Edits to a nanobody against a bacterial HEPN domain-containing protein

The target is a HEPN domain-containing protein from bacteria.

Target sequence: MDIQKVKNYWLEEAEDDLRVMYHLFESRDYSYALFFGHLTAEKILKALYVVRNKEHAPYSHNLERVAVLSGIELTDDMSSQLEKISRYNIESRYPDDMREFRKLCTEEFTQNEISQIEEIFKWVRSMLI

Starting nanobody, numbered sequentially along the chain: QVQLVESGGGLVRPGGSLRLSCAASGSVDNIFSLGWYRQAPGKQRELVARIILDGYKQYADSVKGRFTISRDNAKNAVYLQMNSLKPEDTAVYYCNAELYTYPPENYWGQGTQVTVSS

In silico complex, binder last:
Amino acid sequence: MDIQKVKNYWLEEAEDDLRVMYHLFESRDYSYALFFGHLTAEKILKALYVVRNKEHAPYSHNLERVAVLSGIELTDDMSSQLEKISRYNIESRYPDDMREFRKLCTEEFTQNEISQIEEIFKWVRSMLI
Amino acid sequence: QVQLVESGGGLVRPGGSLRLSCAASGSVDNIFSLGWYRQAPGKQRELVARIILDGYKQYADSVKGRFTISRDNAKNAVYLQMNSLKPEDTAVYYCNAELYTYPPENYWGQGTQVTVSS
């Protein structure tokens, strides 16, 4: 397995999703913006997993678990933030739950969450360099 | 460390144009975003425009359609073309670089004054 090629796949995918997140925010598609923010965080953590473990990333959408498996020592605050962002995975939501989630995603709420996703992205990216 | 040097500010009449330049040096390979903030007297520093990653551009609503941000990667420079300037654009403009770090590290230029006045 070519570790750098697999790591770059995940990193490039995370960067693509980060750009999509920004486009969706500009379009006022706030819940979908956060869904792509979740994908960004997941994929960059998987890039770190590949570098740290020298194997393909697990099929997991649990950001905390992927972070721990990648050797990150999580504080309680970091753990809470990753758990929260994991919940933005809209693929697992029922229709009624999705409607309530969309109501939660105001412009202000979404901007604050995007800021946190940017911090996670920069944080994990710094461990790849 | 990143060092940022701004130029291009000055006094201009309403409706005029200015072009700001910022040259980045040092650890430039670790830059997540490069752009411009401004601070008017008595106000908080606010984002004007930034370029993220490999070219994604963001603008404050108040400057969309009037300001254009661009980057020269070979020179590690970022530019802000400011057209149709208004008195409310009067501020000190700061170049900013945000790095891939945790906690986030920001580097700022010294600032360049832009004054839009009759």
């Amino acid at each position: 397995m070519d570790i750098q090629k697999v790591k770059n796949y995940w990193l490039e995918e995370a960067e693509d999703d980060l750009r999509v997140m920004y486009h969706l925010f500009e379009s006022r598609d706030y819940s979908y913006a956060l869904f792509f923010g979740h994908l960004t965080a997941e994929k960059i953590l998987k890039a770190l997993y590949v570098v740290r473990n020298k194997e393909h990333a697990p099929y997991s959408h649990n950001l905390e678990r992927v972070a721990v498996l990648s050797g990150i020592e999580l504080t309680d605050d970091m753990s809470s933030q990753l758990e929260k962002i994991s919940r933005y995975n809209i693929e697992s939501r029922y229709p009624d739950d999705m409607r309530e989630f969309r109501k939660l995603c105001t412009e202000e709420f979404t901007q604050n969450e995007i800021s946190q996703i940017e911090e996670i992205f920069k944080w994990v990216r710094s461990m790849l360099i | 460390q990143v060092q940022l040097v701004e130029s291009g500010g000055g006094l201009v009449r309403p409706g005029g144009s200015l072009r700001l330049s910022c040259a980045a040096s040092g650890s430039v390979d670790n830059i997540f975003s490069l752009g411009w903030y401004r601070q008017a007297p008595g106000k908080q520093r606010e984002l004007v425009a930034r370029i993220i990653l490999d070219g994604y551009k963001q603008y404050a609503d108040s400057v969309k359609g009037r300001f254009t941000i661009s980057r020269d990667n070979a020179k590690n420079a970022v530019y802000l073309q400011m057209n149709s300037l208004k008195p409310e654009d009067t501020a000190v403009y700061y170049c900013n670089a945000e790095l891939y770090t945790y906690p986030p590290e920001n580097y700022w230029g010294q600032g360049t004054q832009v004054t839009v006045s009759s």

Every structure and binding outcome described here is computed rather than measured.

The first round makes the edit Y56R in the nanobody's CDR2, and it is predicted to weaken binding greatly. The original tyrosine lies against the target's R19, Y22 and H23 and forms a hydrogen bond with its E26. With arginine, the nanobody cannot be placed reliably on the target, so there are no new contacts to inspect. A flexible, charged side chain is probably a poor substitute for the ring on this helical surface. The starting nanobody remains the working design.

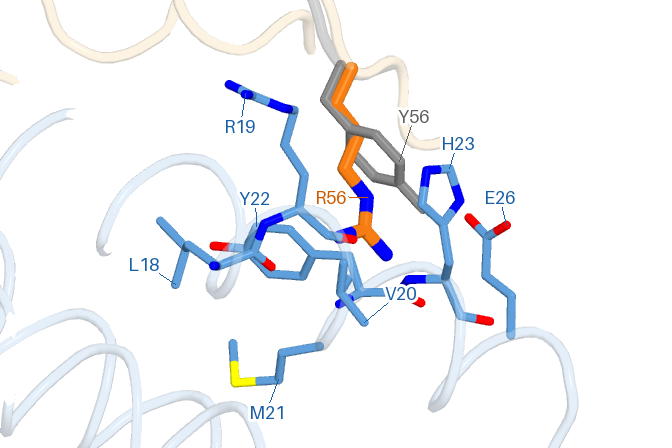
Y56R is laid onto the earlier pose near target residues R19, Y22, H23 and E26, with the old side chain gray, the new one orange and the target's residues blue. Throughout, dashed lines are the polar contacts of just the one model drawn; a bond that most other predictions lack is treated as absent in the text.

The second round, Y56F/Y100H, is expected to reduce affinity. Phenylalanine keeps contact with the target's Y22 and H23, but it loses R19 and has no hydroxyl to offer E26. In CDR3, the smaller histidine still meets the target's F121 and R125 but gives up the tyrosine's contact with K122. Either edit could be responsible, and neither is kept.

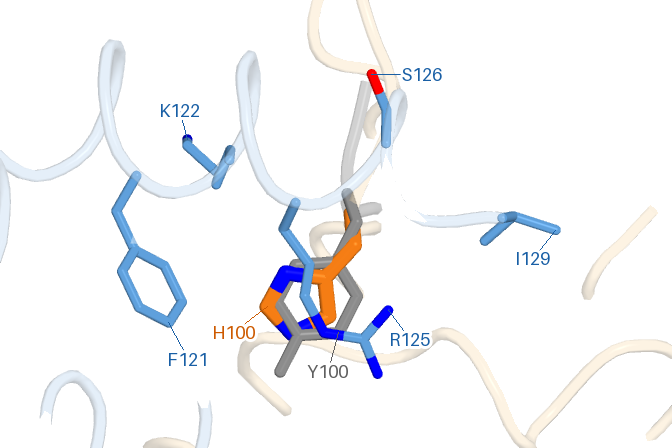
Y100H is shown with target residues F121, K122, R125, S126 and I129.

K57R, in the third round, is predicted to leave binding essentially unchanged. This CDR2 edit exchanges one positive side chain for another, and neither makes a lasting contact with the target. The working design keeps its lysine.

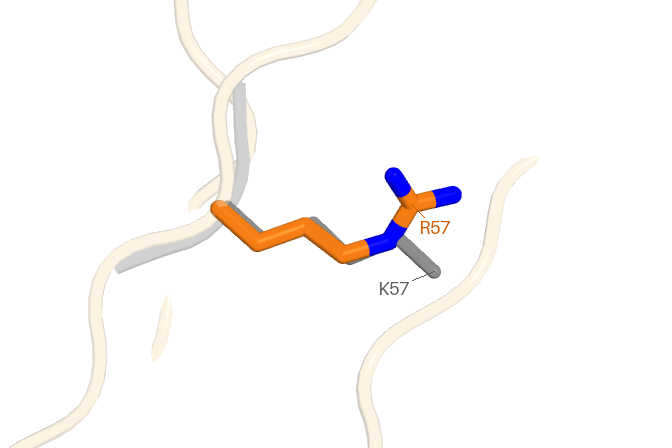
K57R is shown with no target residue close enough to be drawn.

The fourth round tries Y56W, which is predicted to weaken binding. Tryptophan rests on the target's Y22 and H23, but the contact with R19 and the hydrogen bond to E26 disappear. The nanobody's L53 gains a contact with target E15, apparently too little to compensate. A larger aromatic surface does not seem to replace tyrosine's combination of ring and hydroxyl, and the edit is dropped.

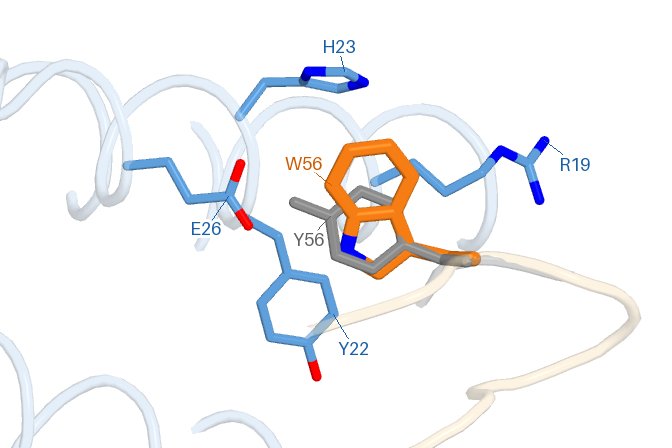
Y56W is shown with target residues R19, Y22, H23 and E26.

In the fifth round, the CDR1 edit F32K is expected to reduce affinity sharply. The phenylalanine sits among the target's L18, E118, F121 and K122, spanning helical segments that are far apart in sequence. The lysine variant has no dependable modelled placement. A likely reason is that lysine lacks the broad nonpolar face that suits L18 and F121. The nanobody retains F32.

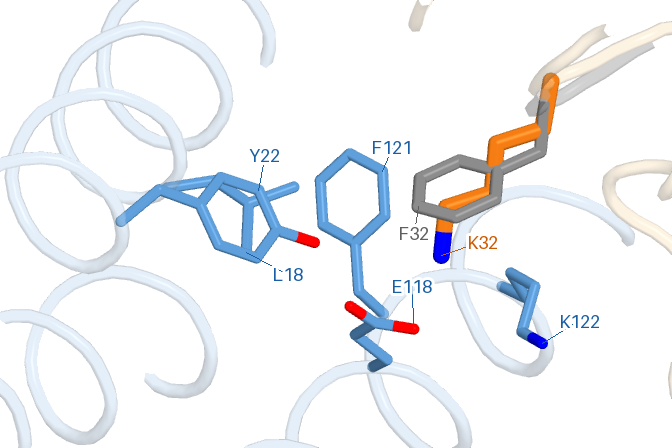
F32K is laid onto the earlier pose among target residues L18, Y22, E118, F121 and K122.

The sixth round makes E98D in CDR3, an edit predicted to strengthen binding. Both acids lie against the target's K122 and form a salt bridge with it, and both sit near the like charge of its E118. Elsewhere, the nanobody's L53 picks up a contact with target E15. The shorter aspartate may let the loops settle more favorably, but the nearly identical contacts do not establish a cause. E98D enters the working design.

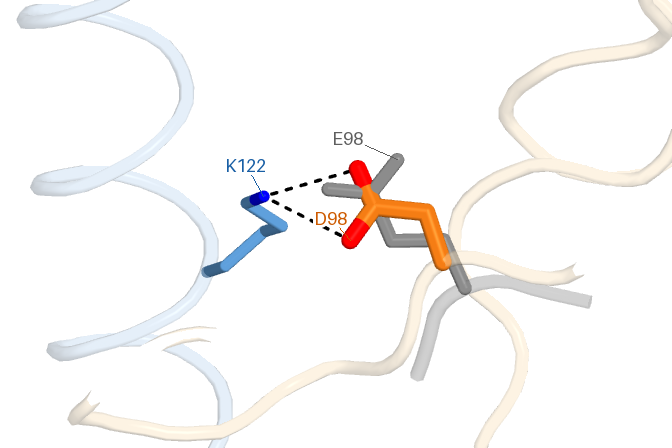
E98D is shown with target residue K122.

With Y56F/Y102V, the seventh round is expected to reduce affinity by a wide margin. In the working design, Y56 forms a hydrogen bond with the target's H23. Phenylalanine loses that bond and the contact with R19, while staying against Y22 and H23. In CDR3, Y102 lies against the target's M78 and W123, whereas valine reaches neither and only grazes S126. Uncovering those large nonpolar residues is plausibly costly, although the effects of the two edits cannot be separated. Both are discarded.

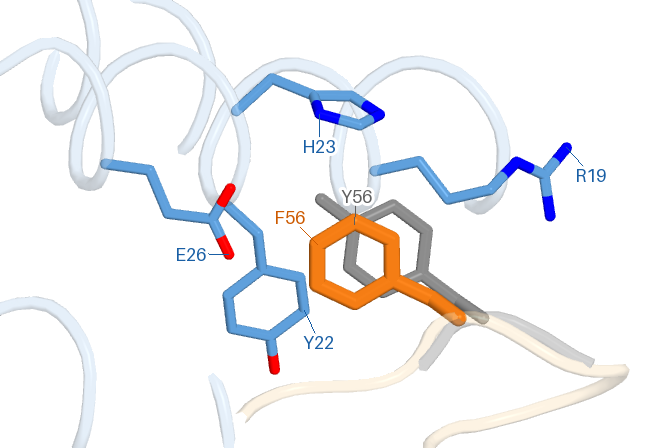
Y56F is shown with target residues R19, Y22, H23 and E26.

The eighth round, V28I, has no appreciable effect on predicted affinity. Neither side chain at this CDR1 position engages the target consistently, so the added carbon presumably has nothing to contribute. Valine stays.

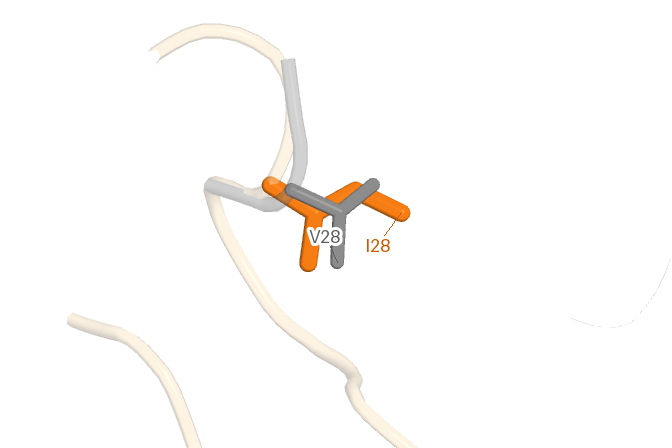
V28I is shown with no target residue near enough to appear.

In the ninth round, K57L/T101S is expected to enhance affinity. Leucine brushes the target's E26, where lysine had no persistent contact. Serine in CDR3, like the threonine before it, only skims the target's K122, W123 and S126. Such light contacts do not explain the gain, and neither edit can be credited alone. The working design takes up both, alongside E98D.

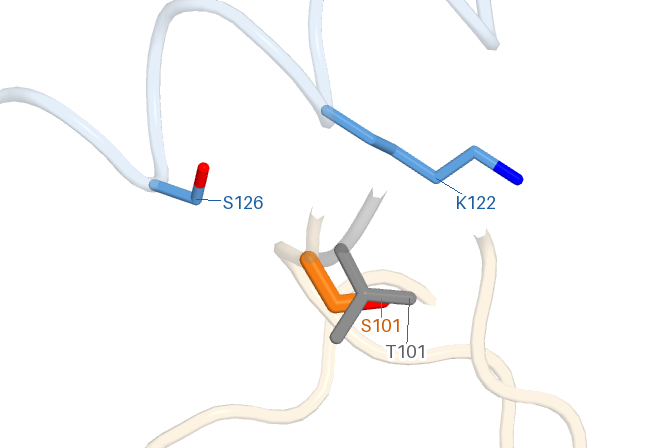
T101S is shown with target residues K122 and S126.

The tenth round combines I52V/Y56R and is predicted to weaken binding severely. Beforehand, both CDR2 residues lie against the target's Y22, and Y56 also meets R19 and forms hydrogen bonds with E26 and the backbone of H23. Afterwards, no reliable arrangement of the complex emerges. Y56R was damaging alone in the first round and may account for much of this result, which leaves the effect of the smaller valine unknown. Neither edit is carried forward.

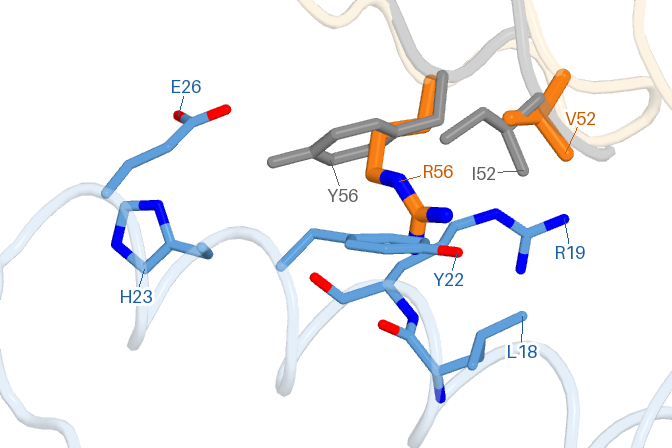
I52V/Y56R is laid onto the earlier pose beside target residues L18, R19, Y22, H23 and E26.

G55D, the edit of the eleventh round, is predicted to strengthen binding. Glycine at this CDR2 position makes no sustained contact, whereas aspartate forms a salt bridge with the target's R19. The gain probably comes from giving that arginine a charge partner while the nanobody's L53 and Y56 continue to lie against it. G55D joins the working design.

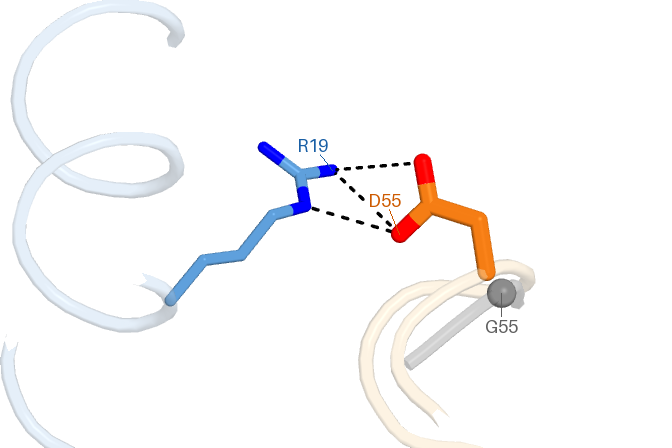
G55D is shown with target residue R19.

The twelfth round applies Y56R to this working design, where it is expected to reduce affinity. This time the arginine can be placed, resting on the target's Y22 and H23 and forming a salt bridge with E26. It lacks the tyrosine's contact with R19 and its hydrogen bond to the H23 backbone. The penalty is milder than in the earlier rounds with arginine, perhaps because the nanobody's D55 now helps hold the loop in position. Even so, a complementary charge does not appear to make up for the tyrosine, which is retained.

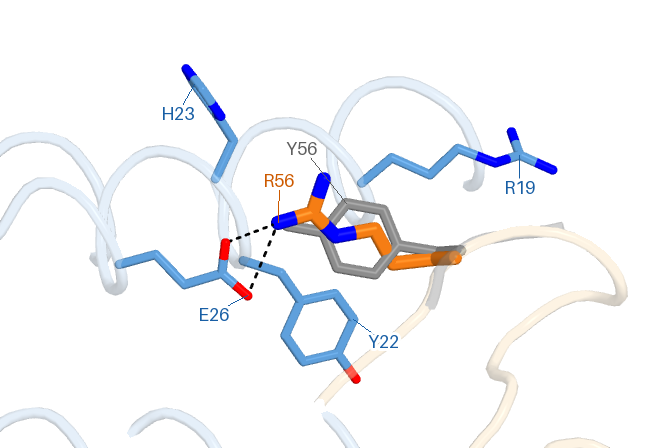
Y56R is shown with target residues R19, Y22, H23 and E26.

In the thirteenth round, R50K is predicted to weaken binding greatly. This CDR2 arginine forms a salt bridge with the target's E118, and the lysine variant yields no trustworthy model of the complex. Since the charge is preserved, the loss suggests a need for arginine's longer reach or for its flat guanidinium group, which can engage both oxygens of a carboxylate. The edit is set aside.

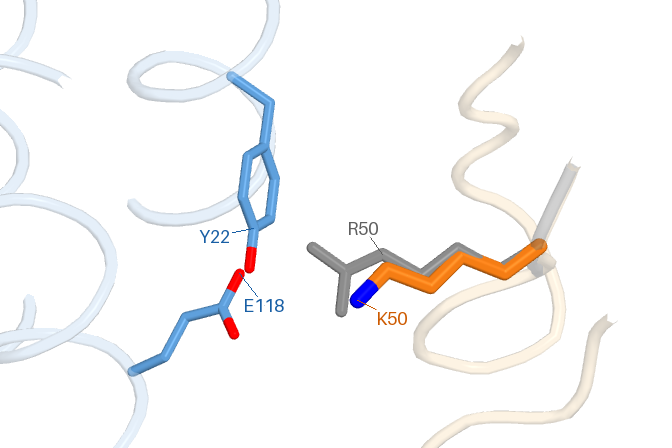
R50K is laid onto the earlier pose near target residues Y22 and E118.

The fourteenth round brings F32L, which is expected to reduce affinity steeply. Leucine keeps the contact with the target's K122 but loses L18, E118 and F121, and the nanobody's L53 also parts from F121. Taken with F32K, this suggests that the site needs the size and shape of the aromatic ring, and that nonpolar character alone is insufficient. Phenylalanine stays in the working design.

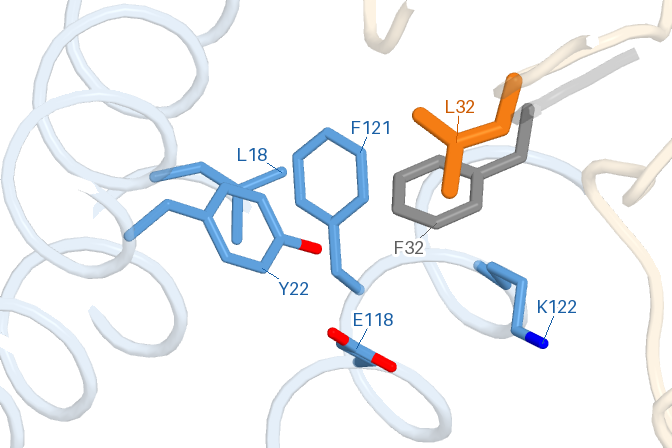
F32L is shown with target residues L18, Y22, E118, F121 and K122.

L53T, in the fifteenth round, is predicted to weaken binding by a large amount. The CDR2 leucine fits against the target's E15, L18, R19 and F121, while the shorter, more polar threonine makes only glancing contact with L18, R19 and F121. The nanobody's Y56 also loses its hydrogen bond to the backbone of target H23. A new salt bridge between nanobody K64 and target E26 apparently cannot offset the looser fit, and the edit is not adopted.

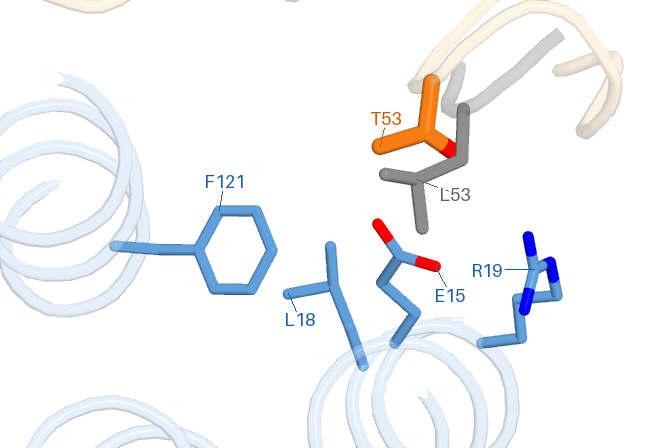
L53T is shown with target residues E15, L18, R19 and F121.

The best design overall carries G55D/K57L/E98D/T101S and is predicted, with a confidently modelled interface, to bind far more strongly than the starting nanobody.

Final sequence: QVQLVESGGGLVRPGGSLRLSCAASGSVDNIFSLGWYRQAPGKQRELVARIILDDYLQYADSVKGRFTISRDNAKNAVYLQMNSLKPEDTAVYYCNADLYSYPPENYWGQGTQVTVSS

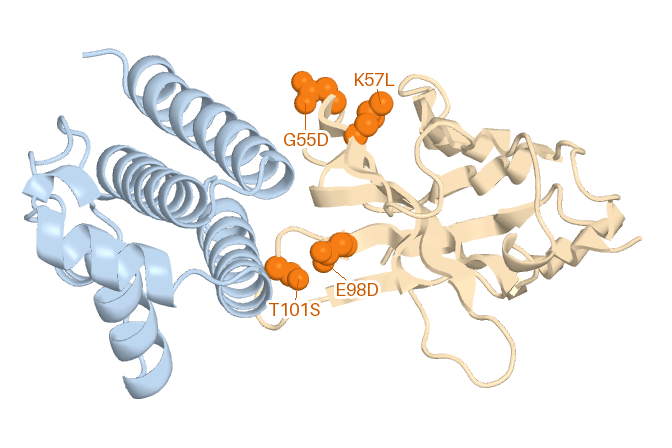
The whole final complex is shown with the target pale blue, the nanobody pale orange and the side chains that differ from the start as orange spheres.

Against this target, the predictions favor a binder that covers the helical surface with aromatic and other nonpolar side chains. The clearest preferences are for phenylalanine at nanobody position 32 and leucine at 53, both against the target's L18 and F121, and for tyrosine at 56, which lies along the target's R19 and Y22 and forms hydrogen bonds with E26 and the H23 backbone. The nanobody's I52 adds contact with target Y22, its Y100 with the stretch from F121 to S126, its Y102 with M78 and W123, and its P104 with E119, although no edit isolates their contributions.

Around this packing, the predictions favor specific charge pairs: arginine at nanobody position 50 for the target's E118, aspartate at 55 for its R19, and aspartate over glutamate at 98 for its K122. Leucine at 57 and serine at 101 are favored as a pair, for reasons that remain unclear. The predictions argue against shrinking the main packing residues, replacing the ring at 32 or 56 with a positive charge, and assuming that a similar side chain will serve, as with lysine at 50 or tryptophan at 56. Conservative edits at positions that do not reach the target are expected to make little difference.